Biochemist: The binder covers a patch of strands and neighbouring loops on a KOW domain-containing protein. What holds it there?

Target: MNKLEYIPGDIVKIEYGKATGKIGFVTITFLRRKGCYSLVVFIGKGFQGSSKDDWIQTYNDEVSPIPLTTEILEKNGWVKEVMSRGVKNSHWVYTKPDIEEYGYFPIYIEKGIGDEFDVYPFTDNHDCKQIAYIKYVHQLQHILFGLGLNSEMEV

Starting 66-residue minibinder: PSREEQRDQTAAELRAELAEAAERLKDSPRAPFVSLVISVASAMLDEGDDESVEDAVFAFRQNVPQ

The two are predicted to dock like this:
Amino acid sequence: MNKLEYIPGDIVKIEYGKATGKIGFVTITFLRRKGCYSLVVFIGKGFQGSSKDDWIQTYNDEVSPIPLTTEILEKNGWVKEVMSRGVKNSHWVYTKPDIEEYGYFPIYIEKGIGDEFDVYPFTDNHDCKQIAYIKYVHQLQHILFGLGLNSEMEV
Amino acid sequence: PSREEQRDQTAAELRAELAEAAERLKDSPRAPFVSLVISVASAMLDEGDDESVEDAVFAFRQNVPQ
């Protein structure tokens, strides 16, 4: 099934062509024909680019996602903290300081099993269910975007 | 007309459409995104080959309101 997985702003790795191995972000997408989605990925510095090599036209099936890691979370301003569910349950979570809006960031993240991360709403209700299980940077970007939050990330 | 003549005609028409869209949407809340699409489509047109011109048409048509 050929389905477009990425939206503008998503971080991806180029897997084909002369830019193989380069990491960048999706700028625009378009359908060329049934099942064939093109991505334009920016891998350079500056918006206009200093050359056309900064703008790579590629395809949805010729990029790969970036595994989310605790190092990437920390690089992007997530802070490791202890969260208690009452006096008897404490565990490490990642929260993000609310720099421009007074109050708490609306989600927190736990390192899950294997390569997964669990995303929870930040609420006083300790029984809240996780809102997502994610593995990749662009999946976190989608959650942030859907919540109306800044979804730009560095990897 | 030849394939090259059709391509060149398509490219010329698209450049006119890009200029029209830039003016029409300059005050839109989406103007920064529209400007990005126009810049990318223009870079594709500058490549000049059949596939790049076709890509420019698809990129513009699917991402900028007509």

Structural biologist: Its second helix lies against target T27, I28 and W55, and its third crosses target F30 and R32. All structures and binding outcomes here are computed predictions, with no assay behind them.

Biochemist: The starting design is the current lead, and the first step makes F33M and E54S.

Structural biologist: Binder F33 rests on target I28, and E54 forms a salt bridge with target R32. The pair is predicted to be strongly deleterious. No reliable pose emerges, so either loss could be responsible.

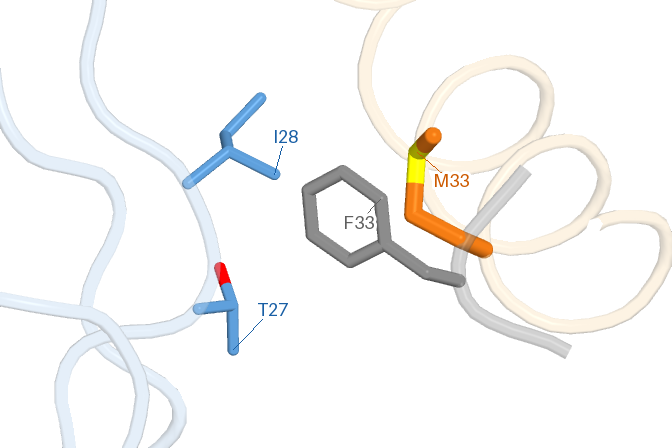
F33M near target T27 and I28, with the old side chain gray, the new one orange and target residues blue. Here and below, any dashes link polar atoms that lie close in one sampled model; the discussion ignores those that don't recur across predictions.

Biochemist: What about F58Y with N63Q?

Structural biologist: In the third helix, F58 lies against target F30 and R32, while N63 hydrogen-bonds to target T29's backbone. The prediction is strongly deleterious, with the binder's placement uncertain. Both side chains grow, perhaps beyond the room available.

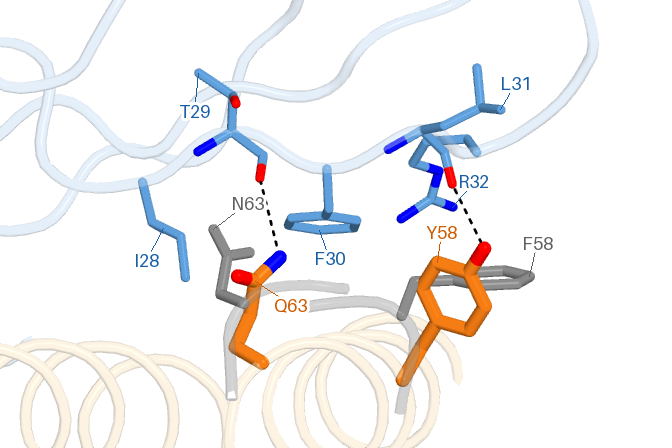
F58Y and N63Q beside target T29, F30 and R32.

Biochemist: And L36E with E47Q?

Structural biologist: In the second helix, L36 touches target T27 and W55, and E47 pairs with target K52. Together the edits are predicted to be deleterious. E36 keeps only T27, and Q47 has no stable partner. A carboxylate may be a poor replacement for leucine against tryptophan.

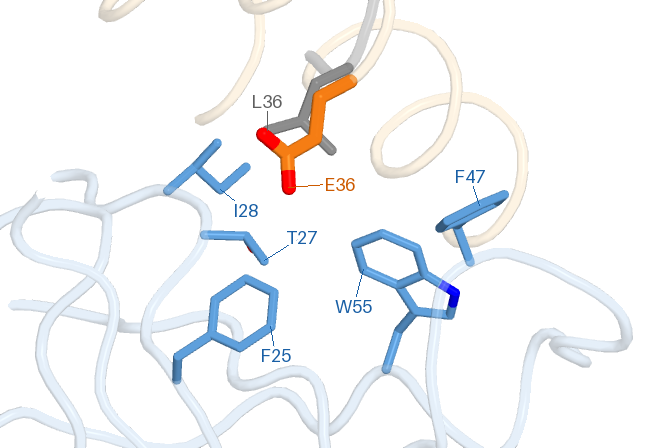
L36E near target T27, I28 and W55.

Biochemist: What does E54F do alone?

Structural biologist: It replaces a glutamate that bridges to target R32, and is predicted to be deleterious. The ring finds no lasting contact, and R32 packs against binder E51 instead of F58. The edit seems to trade an interaction for unused hydrophobic bulk.

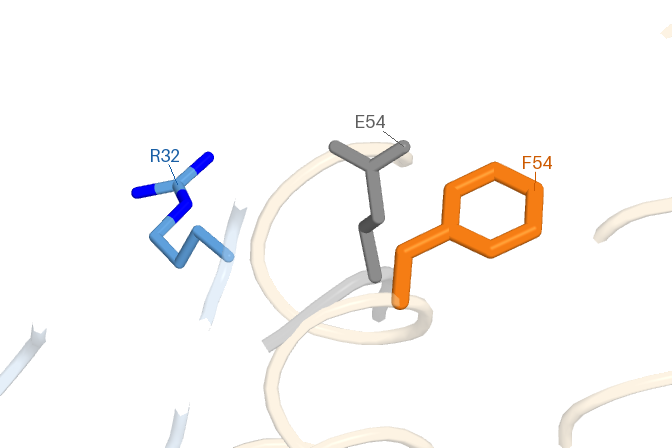
E54F beside target R32.

Biochemist: Next come D55Y and A59E.

Structural biologist: Both original residues sit on target F30, and D55 also forms a salt bridge with target R32. This step is predicted to be severely deleterious, leaving no dependable pose. Larger side chains may crowd F30.

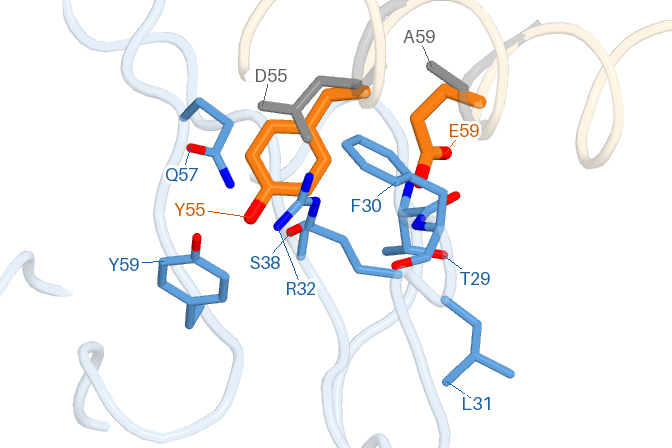
D55Y and A59E, overlaid on the earlier pose, near target F30 and R32.

Biochemist: How about D55S with Q62R?

Structural biologist: D55 has those same partners, while Q62 touches target F30 and L31 and hydrogen-bonds to L31's backbone. The prediction is again strongly deleterious, without a credible pose. Removing an acid and adding a base near target R32 could be unfavorable.

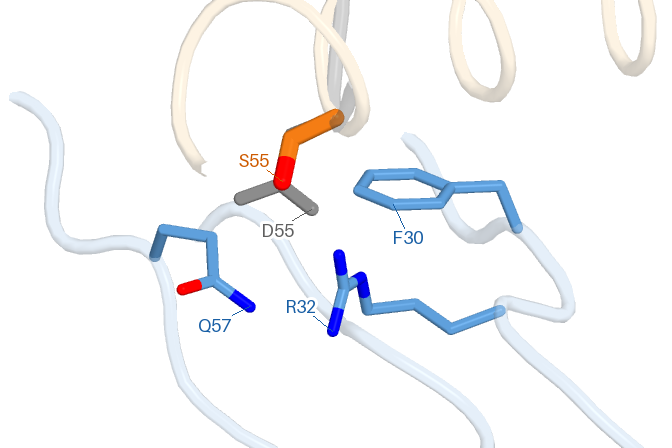
D55S, overlaid on the earlier pose, near target F30 and R32.

Biochemist: And L36M with D55M?

Structural biologist: These replace the leucine on target T27 and W55 and the aspartate on target F30 and R32. They are predicted to be highly deleterious, with the pose unresolved. Each D55 replacement loses the negative charge, which suggests it matters, though none comes alone.

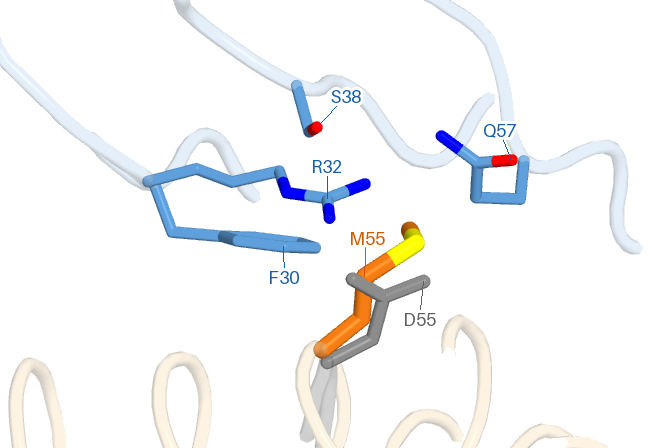
D55M near target F30, R32 and Q57.

Biochemist: What happens with L36P and V40I?

Structural biologist: Binder L36 meets target T27 and W55, and binder V40 nestles against target I28, V40 and W55. The combination is predicted to be deleterious. I40 keeps those partners, whereas P36 has no persistent contact. Proline, which also disrupts helices, is the likelier culprit.

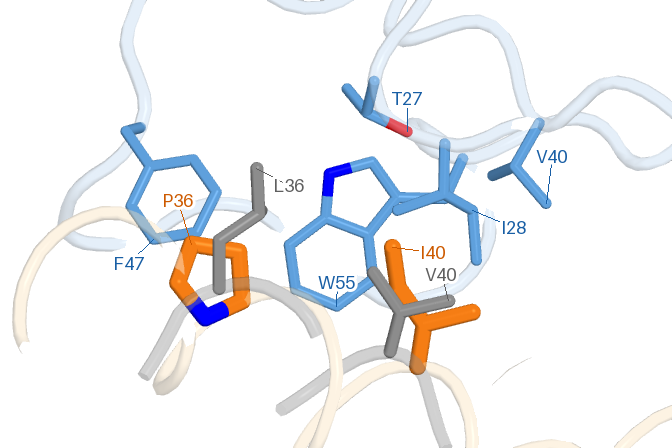
L36P and V40I near target T27, I28, V40 and W55.

Biochemist: Then E47R with F58N?

Structural biologist: E47 bridges to target K52, and F58 covers target F30 and R32. This step is predicted to be beneficial and becomes the current lead. R47 only grazes target Q57, and N58 keeps F30. Binder M44 now touches Q57, D55 hydrogen-bonds to it, and E51 packs against R32, while E54 loses its salt bridge. The smaller residue at 58 may let the helix settle differently, but neither edit can claim the credit alone.

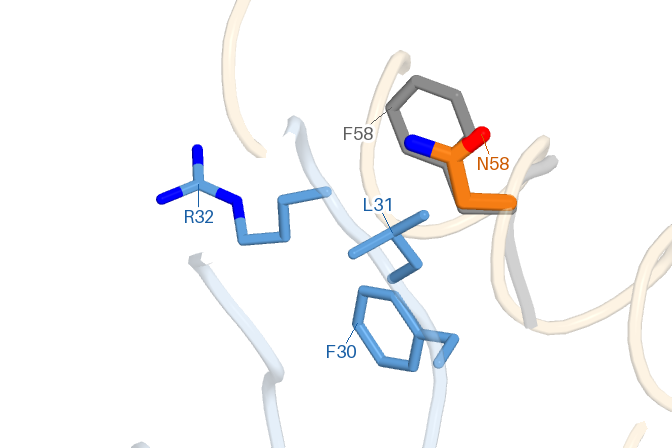
F58N beside target F30, L31 and R32.

Biochemist: With those carried forward, what does M44D do?

Structural biologist: Binder M44 reaches from the second helix to target F30 and Q57. The edit is predicted to be strongly deleterious, and no convincing pose remains. A short, charged side chain probably cannot cover the aromatic ring as methionine does.

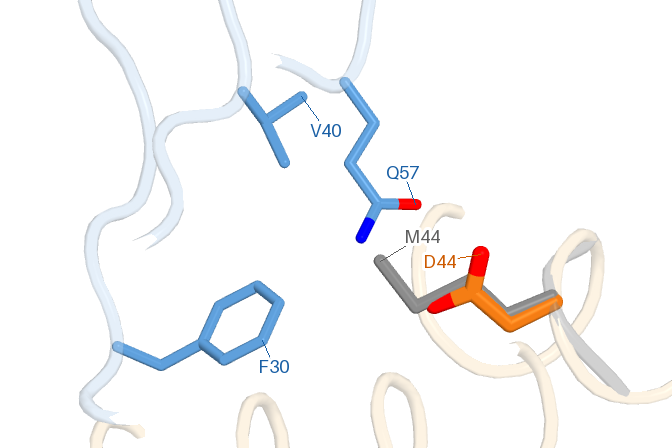
M44D, overlaid on the earlier pose, near target F30, V40 and Q57.

Biochemist: And Q62F?

Structural biologist: Q62 lies on target F30 and L31, hydrogen-bonding to the latter's backbone. The prediction is strongly deleterious. F62 touches target T29, F30 and L31, but the hydrogen bond disappears, and binder M44 leaves target Q57. Extra packing apparently cannot replace a polar partner for that backbone.

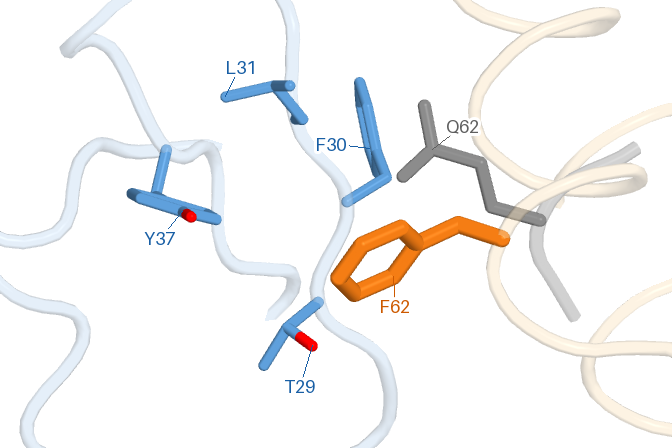
Q62F against target T29, F30 and L31.

Biochemist: What about E20R?

Structural biologist: E20 sits in the binder's first helix, with no lasting target contact. Reversing its charge is predicted to be neutral. Arginine finds no partner either, presumably being too distant, and the current lead stays.

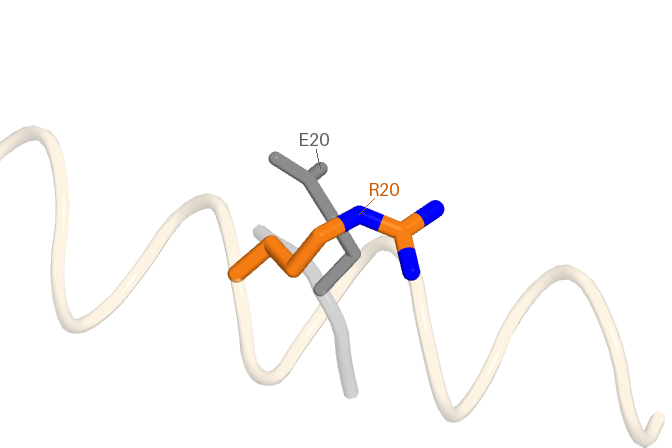
E20R, with no target residue close enough to be drawn.

Biochemist: How does E51Y fare?

Structural biologist: E51, in the third helix, both packs and forms a salt bridge with target R32. The edit is predicted to be deleterious. Tyrosine merely brushes R32, and binder M44 loses target Q57. The bulky ring may shift the local fit.

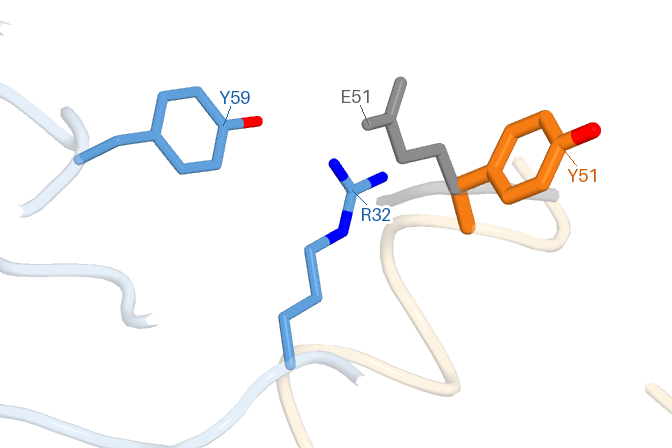
E51Y near target R32 and Y59.

Biochemist: And N58I?

Structural biologist: N58 rests on target F30, and isoleucine there is predicted to be deleterious. It keeps F30, and binder S39 gains target W55, but M44 loses target Q57 and E51 stops packing on target R32. A branched hydrophobic residue may seat this helix less well.

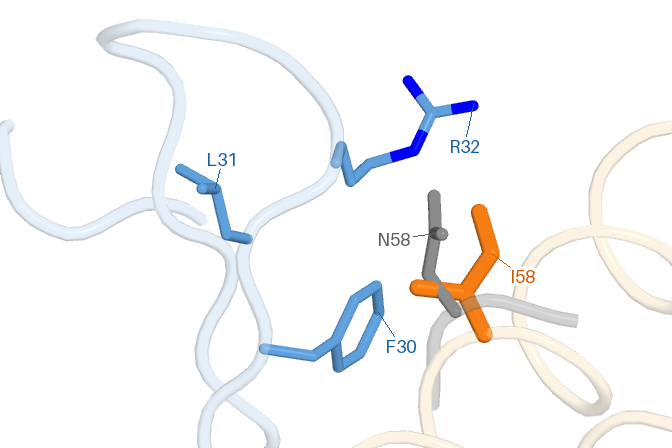
N58I near target F30, L31 and R32.

Biochemist: What does L36H do?

Structural biologist: The leucine touches target T27 and W55. Histidine is predicted to be beneficial, and joins the current lead. It keeps both partners, hydrogen-bonds to T27 and reaches target I28, F47 and G49, with a backbone-to-backbone hydrogen bond to G49. Binder A43 also meets W55. A ring that both packs and hydrogen-bonds seems well suited to this partly polar site between strand and loop.

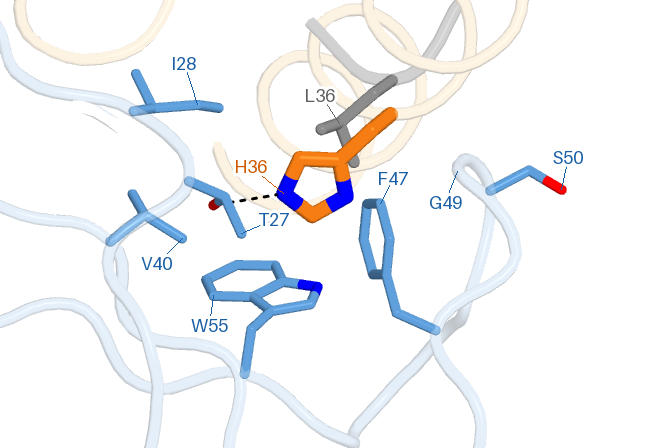
L36H among target T27, I28, F47, G49 and W55.

Biochemist: Now V40P?

Structural biologist: Binder V40 contacts target I28, V40 and W55. Proline is predicted to be deleterious. It loses I28, as does binder H36, which also gives up its bond to target T27, and A43 leaves W55. New contacts with target F42 and F47 do not compensate. Proline probably distorts the helix.

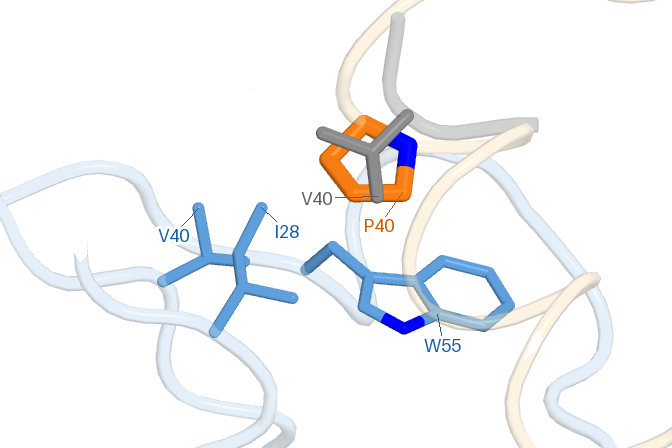
V40P beside target I28, V40 and W55.

Biochemist: What about E51D with A59E?

Structural biologist: E51 pairs with target R32, and A59 sits on target F30. The prediction is severely deleterious, with no trustworthy pose. Both steps containing A59E behave this way, hinting that glutamate fits poorly against F30, though it is never isolated.

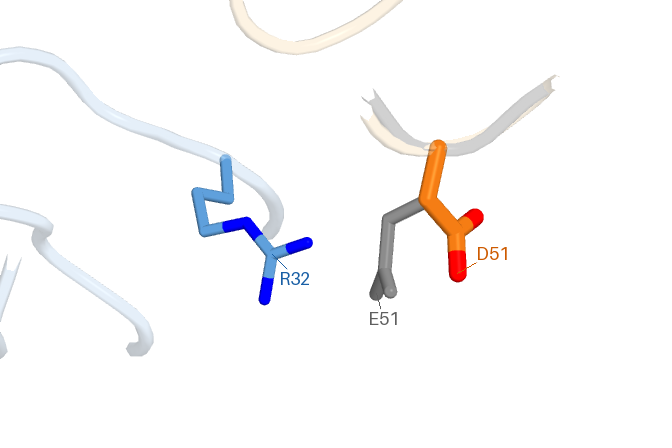
E51D, overlaid on the earlier pose, beside target R32.

Biochemist: And F33M with H36Q?

Structural biologist: F33 now only skims target T27 and I28, while H36 spans target T27, I28, F47, G49 and W55. These edits are predicted to be strongly deleterious. M33 has no stable contact, and Q36 retains only packing on T27. Losing histidine's network is a plausible cause, but F33M may contribute.

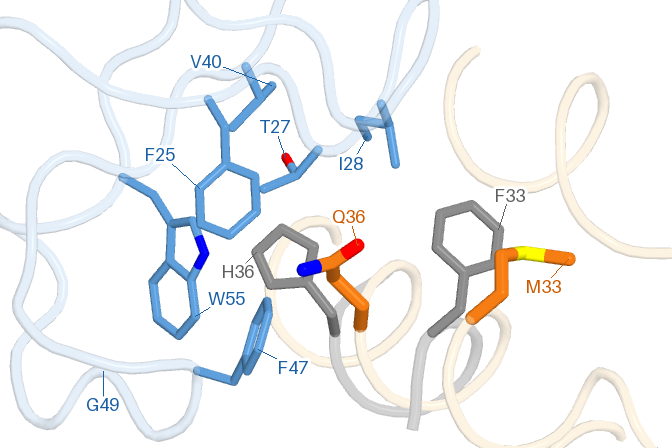
F33M and H36Q near target T27, I28, F47 and W55.

Biochemist: What about P32D with E51N?

Structural biologist: Binder P32 lightly touches target G49, and E51 bridges to target R32. The pair is predicted to be neutral, so the current lead stays. D32 has no steady partner, N51 just grazes R32, and binder H36 loses target F47. The contacts do not explain this tolerance, but that salt bridge appears dispensable here.

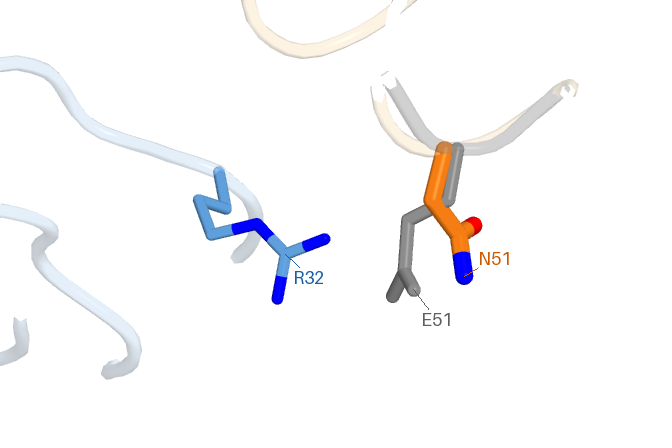
E51N beside target R32.

Biochemist: Which design is best overall?

Structural biologist: The one carrying L36H, E47R and F58N. It is predicted to bind far better than the start, with a confidently modelled interface.

Final sequence: PSREEQRDQTAAELRAELAEAAERLKDSPRAPFVSHVISVASAMLDRGDDESVEDAVNAFRQNVPQ

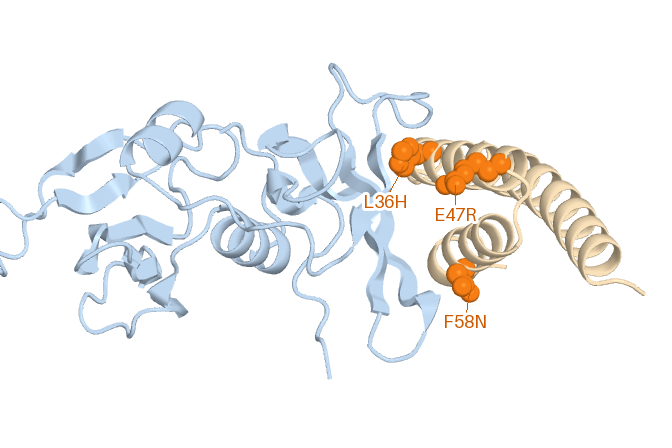
The final complex, with the target pale blue, the binder pale orange and side chains that differ from the start as orange spheres.

Biochemist: So what does this target want from a binder?

Structural biologist: In the second helix, the predictions favor histidine at 36, bonding to target T27 and G49, and nonpolar V37, V40, A43 and M44 covering target I28, W55 and F30. In the third, they favor aspartate at 55 for target R32 and Q57, compact N58 and A59 on target F30, and the amides Q62 and N63 for the target backbone at L31 and T29. Support for 55, 59 and 63 rests on contacts and paired edits. They disfavor proline at 36 or 40, aspartate at 44, isoleucine at 58, and aromatic rings at 51, 54 or 62.